Designing a minibinder for a bacterial HTH hxlR-type domain-containing protein

Target sequence: MSECKSPVSTALSLIGGKWKIAIIYNLRLEPVRFGELKRILAPITQQMLTKQLREMERDCLINRKVYEVIPPKVEYSLTDFGQSFMPVMESLCKWSTENKELMQSISKDSRVG

Starting binder: SSEAEVIALAEKYVNDPEAFVKGLAIAKKTGNKELVDAFILFVDFAYDYAEAKKKKGAKEEEKKVLEELKEAYSELLALAKEVEKENQ

Predicted structure:
Amino acid sequence: MSECKSPVSTALSLIGGKWKIAIIYNLRLEPVRFGELKRILAPITQQMLTKQLREMERDCLINRKVYEVIPPKVEYSLTDFGQSFMPVMESLCKWSTENKELMQSISKDSRVG
Amino acid sequence: SSEAEVIALAEKYVNDPEAFVKGLAIAKKTGNKELVDAFILFVDFAYDYAEAKKKKGAKEEEKKVLEELKEAYSELLALAKEVEKENQ
Repeated sequence: MSECKSPVSTALSLIGGKWKIAIIYNLRLEPVRFGELKRILAPITQQMLTKQLREMERDCLINRKVYEVIPPKVEYSLTDFGQSFMPVMESLCKWSTENKELMQSISKDSRVG
Repeated sequence: SSEAEVIALAEKYVNDPEAFVKGLAIAKKTGNKELVDAFILFVDFAYDYAEAKKKKGAKEEEKKVLEELKEAYSELLALAKEVEKENQ
């Protein structure tokens, strides 16, 4: 049996990148319309948001609901699997908050180059 | 496509719900799910634009929604052209 990736590396392949954690966070409490999600995540483009959401739907992190009514709407919500990430996100938030001053110093003065 | 053309199309679907129903039916007959979704999203943004125009003091919101509407139109047009070529 081959172990090509760690469990953390596998998790990062699903939720990693610039946008997916932010999408999960903003879907945590209630379904959100596409347009509202796009505005929250500005300056994301429609093409990039569509791409991210397609990937997350394929990966079973979110549901897409299309309401063919007038006015129409498209909403996104977390699946149970997507929701199960929330304790992990809370831990990341706690870690970032506990190290706030150092992290602010890093973002202001140093760039890895 | 001009900004005036995008606004005119958005107003058509907001002011004529039957045009939306007919357009949706046409999109569905193509069998292209992306085209159907792009059409619905364009009309979703068209209603947002109509609402932004009604609000007093919401000029910045109106500008942002107009840019989103133009972006949605561009995606819809590209998919519609792609579907037309596939039916050749």

All structures and binding outcomes here are computed predictions, and none has been measured.

1. Problem: How does the starting binder, our baseline, respond to Pro17Ile/Glu71Ser, in helices 2 and 4? Solution: The design ranks far worse. Ile17 spreads from the target's Ile70 onto its Glu68 and Val69. Glu71, however, formed a salt bridge with target Lys38, packed against Thr45 and Gln46, and hydrogen-bonded to the Gln46 backbone. Short, neutral serine only grazes Gln46, a likely source of the loss.

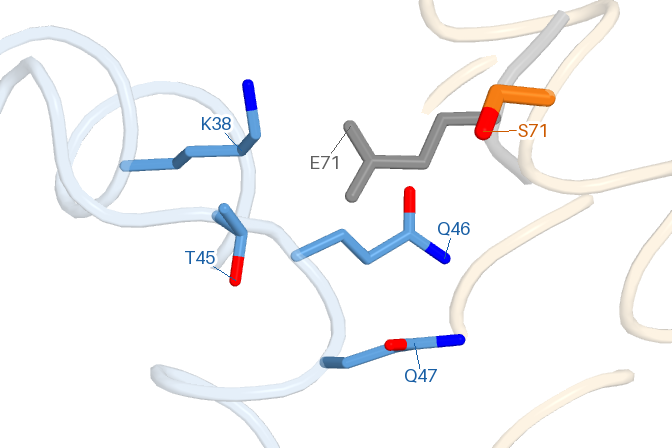
Glu71Ser near target Lys38, Thr45 and Gln46, with the old side chain gray, the new one orange and target residues blue. Throughout, dashed lines are the polar contacts of just the one model drawn; the description keeps to bonds found in a majority of the models.

2. Problem: What about Tyr47Leu/Glu68Asn, in binder helices 3 and 4? Solution: The pair is predicted to be very damaging. Leu47 still touches the target's Pro71 and Pro72 and adds Arg33, but lacks a flat ring to lay against prolines. Asn68 trades a salt bridge with target Arg39 for a hydrogen bond to Lys38. Losing either the ring or the charge could be responsible.

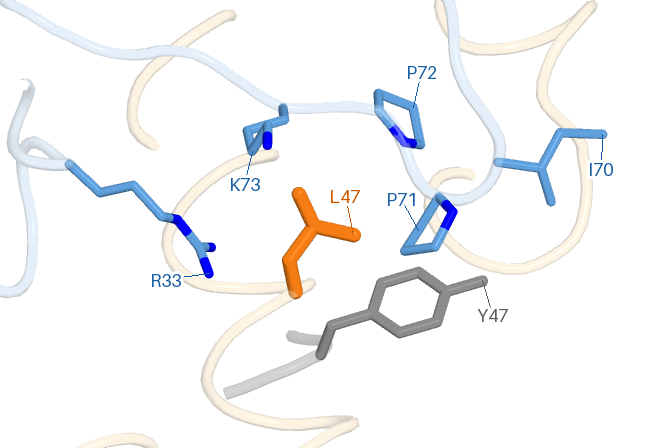
Tyr47Leu beside target Arg33, Pro71 and Pro72.

3. Problem: How does Leu41Ile/Glu68Asp/Glu75Leu fare? Solution: It ranks better and becomes the baseline. On helix 3, Ile41 keeps leucine's contact with target Phe34. On helix 4, Asp68 pairs with target Lys38 as well as Arg39, while Leu75 replaces a hydrogen bond to Gln47 with packing against Gln46 and Gln47. Both changes look useful, but their effects cannot be separated.

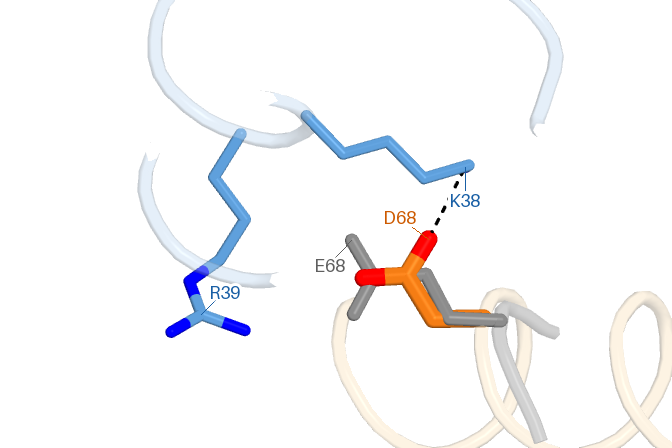
Glu68Asp with target Lys38 and Arg39.

4. Problem: Where does Phe20Met/Ile41Ser/Phe45Tyr, in helices 2 and 3, leave us? Solution: Far below the baseline in rank. Met20 packs against the target's Ile70 and Pro72, but its Phe34 is largely abandoned: Ser41 hardly reaches it, and Tyr45 lies against Gly35 and Gln46 instead. Uncovering that hydrophobic ring is a plausible cost.

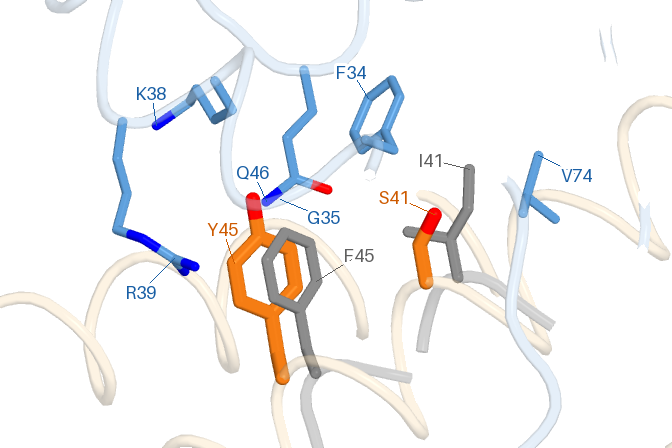
Phe45Tyr and Ile41Ser around target Phe34, Gly35 and Gln46.

5. Problem: What follows from the neighboring helix 4 swaps Glu71Asp/Ala72Lys? Solution: They are predicted to destabilize the complex severely. No reliable binding arrangement emerges, so new contacts cannot be read. Aspartate may be too short to reach target Lys38 and Gln46 as Glu71 did, and lysine puts a long, positive chain where alanine just brushed Gln46.

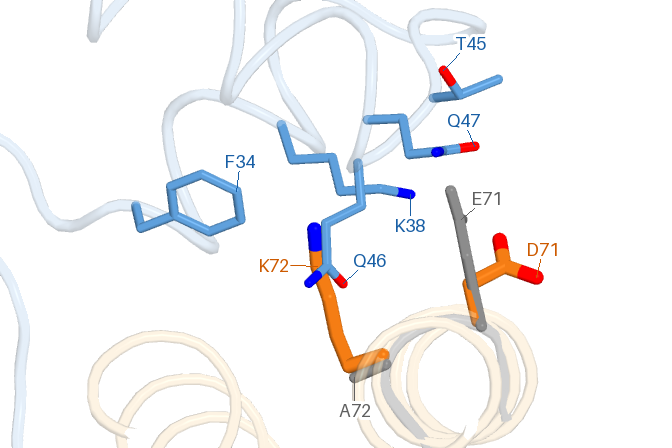
Glu71Asp and Ala72Lys laid onto the earlier design's pose, near target Lys38 and Gln46.

6. Problem: What does Val21Tyr/Leu79Asp do in helices 2 and 4? Solution: It is predicted to be helpful, and we carry both swaps forward. Valine scarcely reached the target's Ile70, whereas the larger Tyr21 packs against it, which may explain the gain. Position 79 has no lasting target contact before or after. Elsewhere, binder Phe45 and the backbone at Asp68 engage target Gln46, while Asp68 lets go of Arg39.

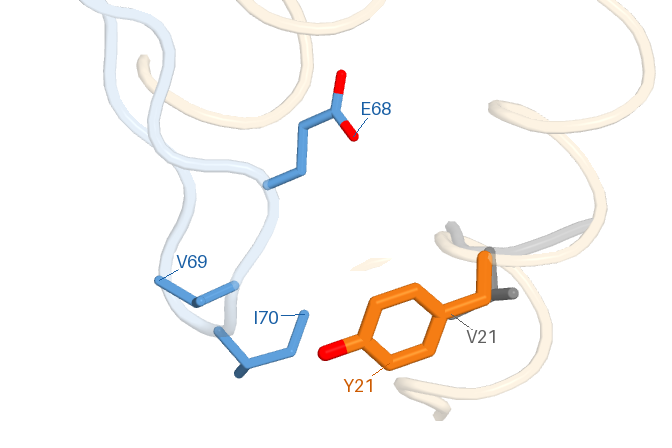
Val21Tyr beside target Val69 and Ile70.

7. Problem: Suppose we try Leu24Met/Phe45Met/Asp68Glu, one swap in each of helices 2, 3 and 4? Solution: The design ranks worse. Met24 rests on the target's Glu68 as leucine did. Met45 keeps target Phe34 but loses Gly35 and Gln46, perhaps for want of a broad ring. The binder's restored Glu68 returns to Arg39, giving up Lys38 and the hydrogen bond to Gln46.

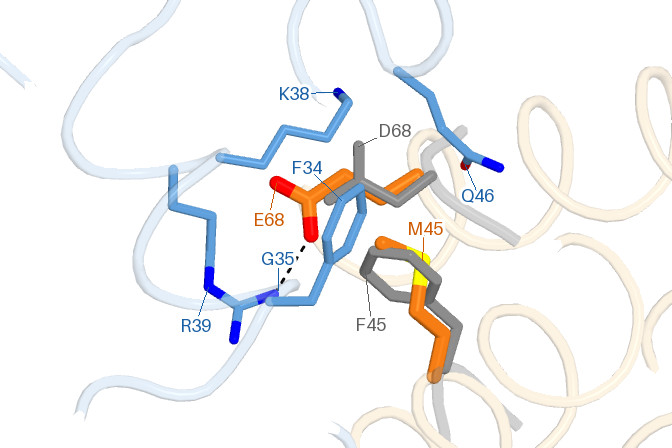
Phe45Met and Asp68Glu with target Phe34, Gly35, Lys38, Arg39 and Gln46.

8. Problem: What is the effect of Pro17Met/Tyr47Pro? Solution: The prediction is strongly harmful. Met17 preserves the contact with target Ile70. Tyr47 covered the target loop at Ile70, Pro71 and Pro72, but proline reaches only Pro71 and may also distort helix 3, since it cannot donate a backbone hydrogen bond. Binder Tyr21 loses Ile70 too.

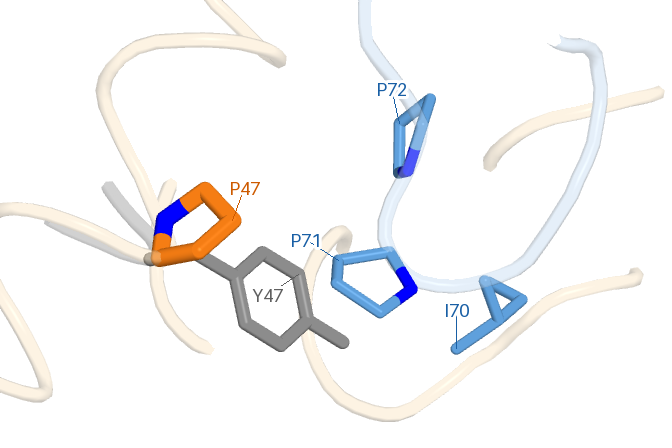
Tyr47Pro against target Ile70, Pro71 and Pro72.

9. Problem: How does Lys28Glu/Glu71Asp compare with the baseline? Solution: It ranks much worse. Reversing the charge at 28, on helix 2, removes a salt bridge to the target's Glu68. Asp71 stays negative yet loses target Lys38 and the Gln46 backbone, suggesting that this position needs reach as well as charge.

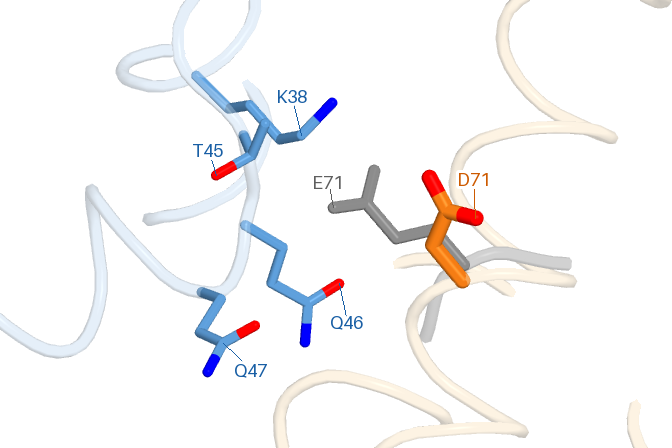
Glu71Asp near target Lys38 and Gln46.

10. Problem: What happens with Asp44Tyr/Tyr47Leu/Glu71Ala, across helices 3 and 4? Solution: The trio is predicted to be highly damaging, and the model cannot place the binder with confidence. The swaps remove the acids that paired with target Arg33 and Lys38, along with the ring that covered Pro71 and Pro72. We cannot tell which loss matters most.

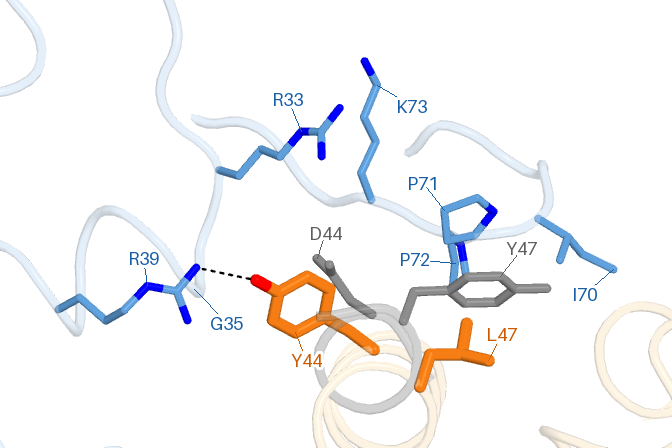
Asp44Tyr and Tyr47Leu near target Arg33, Pro71 and Pro72.

11. Problem: And Asp44Arg/Glu71Ala? Solution: This design ranks far worse. Arg44 hydrogen-bonds to the backbone of target Pro72, but sets a positive charge beside Arg33, aspartate's former partner, and probably repels it. Ala71 still touches target Gln46 but has no polar side chain to offer. Binder Asp48 also loses its salt bridge with Arg39.

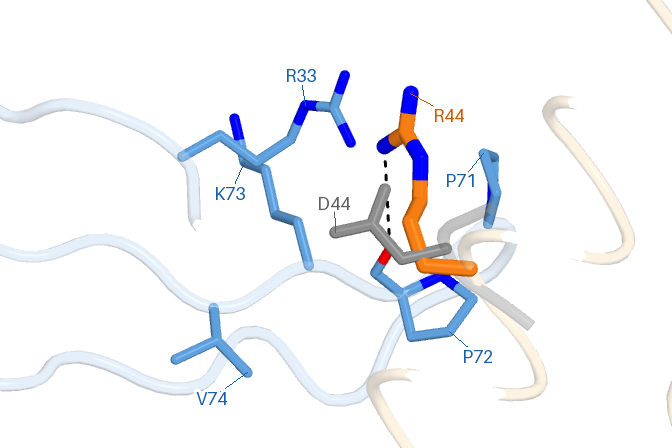
Asp44Arg with target Arg33, Pro71 and Pro72.

12. Problem: What should we expect of Pro17Arg/Phe20Ile/Glu71Arg? Solution: A large predicted destabilization of the complex. On helix 2, Arg17 retains target Ile70, and Ile20 retains Ile70 and Pro72. The clearer change is Arg71, which leans on target Gln46 without the backbone hydrogen bond or the Lys38 salt bridge. Length alone seems insufficient here.

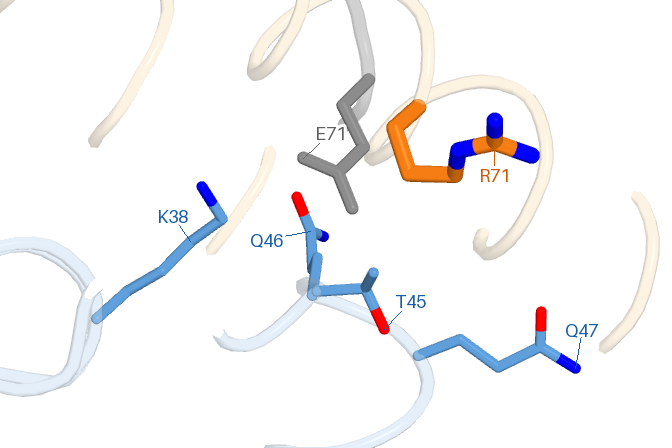
Glu71Arg near target Lys38 and Gln46.

13. Problem: How do two smaller side chains, Leu24Val/Glu71Ser, perform? Solution: They rank worse. Val24 falls almost out of reach of the target's Glu68, and Ser71 makes only glancing contact with Gln46. Binder Asp68 regains target Arg39 but loses its hydrogen bond to Gln46. Both swaps thin the interface, so either may contribute.

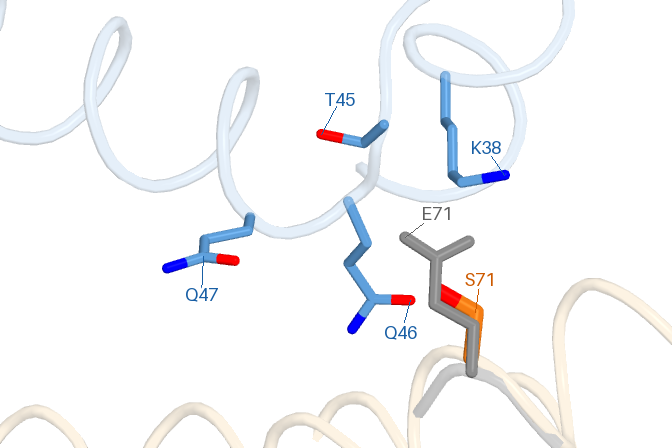
Glu71Ser with target Lys38, Thr45 and Gln46.

14. Problem: What about two larger ones on helix 4, Glu71Arg/Leu75Tyr? Solution: These are predicted to be very harmful. Tyr75 packs against target Gln46 and Gln47, just as leucine did. Arg71 sits close to target Lys38, so an attraction presumably becomes a repulsion, and binder Phe45 and Asp68 both release Gln46.

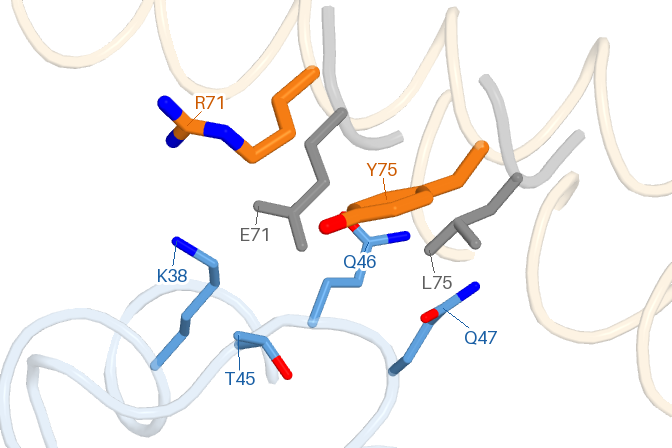
Glu71Arg and Leu75Tyr near target Lys38, Gln46 and Gln47.

15. Problem: What comes of Ile40Thr/Leu75Ser, in helices 3 and 4? Solution: The ranking is far worse. Ile40 lay across Val66 and Val74 on the target's strands, while Thr40 keeps only Val74. Ser75 loses target Gln47 and nearly loses Gln46. Small polar side chains probably leave too much of these surfaces uncovered.

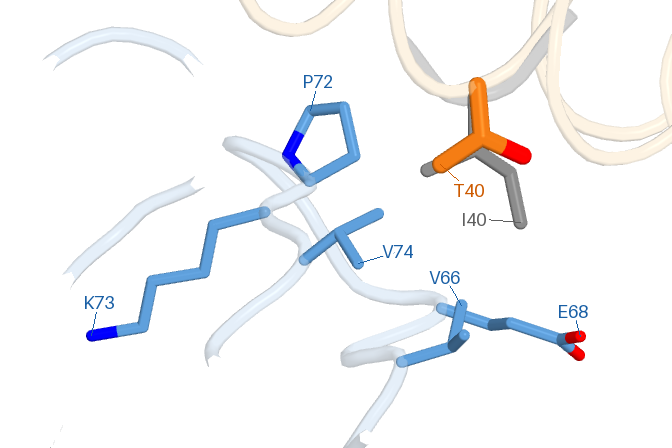
Ile40Thr facing target Val66 and Val74.

16. Problem: Where does Pro17Val/Ile40Leu/Ala72Asn land? Solution: It is predicted to be strongly damaging. Val17 keeps target Ile70, and Asn72 gains packing against Gln46. Leu40 is as hydrophobic as isoleucine but branches differently, and merely skims the target's Val66, Glu68, Pro72 and Val74. Shape may therefore matter at 40, though this swap is not tested alone.

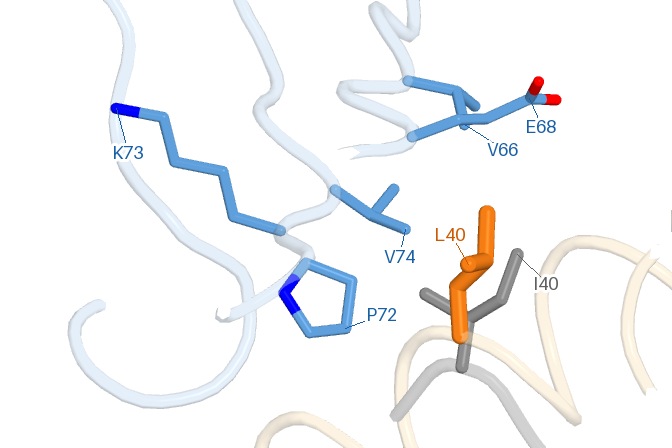
Ile40Leu among target Val66, Glu68, Pro72 and Val74.

17. Problem: What is the result of Asp37Ala/Ala72Ser, in helices 3 and 4? Solution: The pair is predicted to be advantageous and forms the new baseline. Ala37 packs against target Arg64 where aspartate made a salt bridge, and binder Glu34 takes over the pairing. Binder Ile40 gains target Pro72, while Ser72, like alanine, only brushes Gln46. The handover at Arg64 may help, but the contacts do not settle the cause.

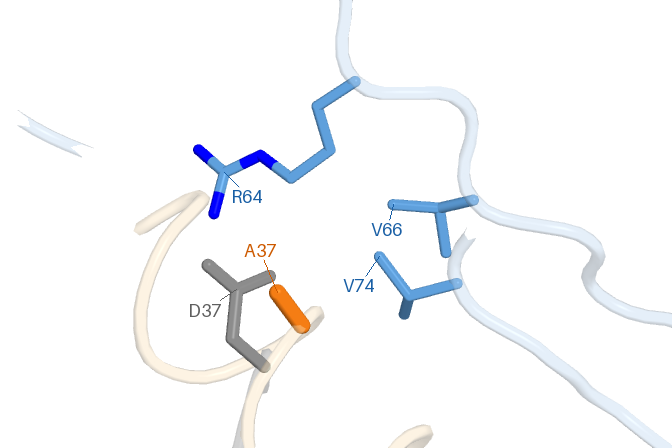
Asp37Ala beside target Arg64, Val66 and Val74.

Design 17 is the best overall, ranking far better than the start with a confidently predicted interface. It carries Val21Tyr/Asp37Ala/Leu41Ile/Glu68Asp/Ala72Ser/Glu75Leu/Leu79Asp.

Final binder: SSEAEVIALAEKYVNDPEAFYKGLAIAKKTGNKELVAAFIIFVDFAYDYAEAKKKKGAKEEEKKVLEDLKESYSLLLADAKEVEKENQ

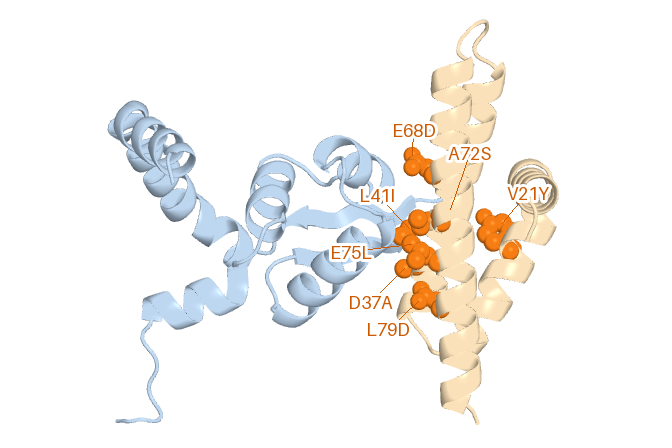
The final complex, with the target pale blue, the binder pale orange and side chains that differ from the start as orange spheres.

What does this target want? Every design changes several residues, so the lessons are inferences. The predictions favor close hydrophobic packing: binder Pro17, Phe20, Tyr21 and Tyr47 around the target loop from Ile70 to Pro72, Ile40 against Val66 and Val74, Ile41 and Phe45 on Phe34, and Leu75 against Gln46 and Gln47.

They also favor acids facing the target's positive residues: binder Asp44 and Asp48 at Arg33, Asp68 at Lys38, Glu34 at Arg54 and Arg64, and Asp79 at Arg54. Binder Lys28 supplies the opposite charge for target Glu68. Position 71 appears to need glutamate, since every design that replaces it ranks worse. In the final model it holds the Gln46 backbone, although its Lys38 salt bridge is absent.

The predictions argue against positive charge at binder positions 44 and 71, shorter side chains at 71, small polar residues at 40, 41 and 75, and giving up the aromatic rings at 45 and 47.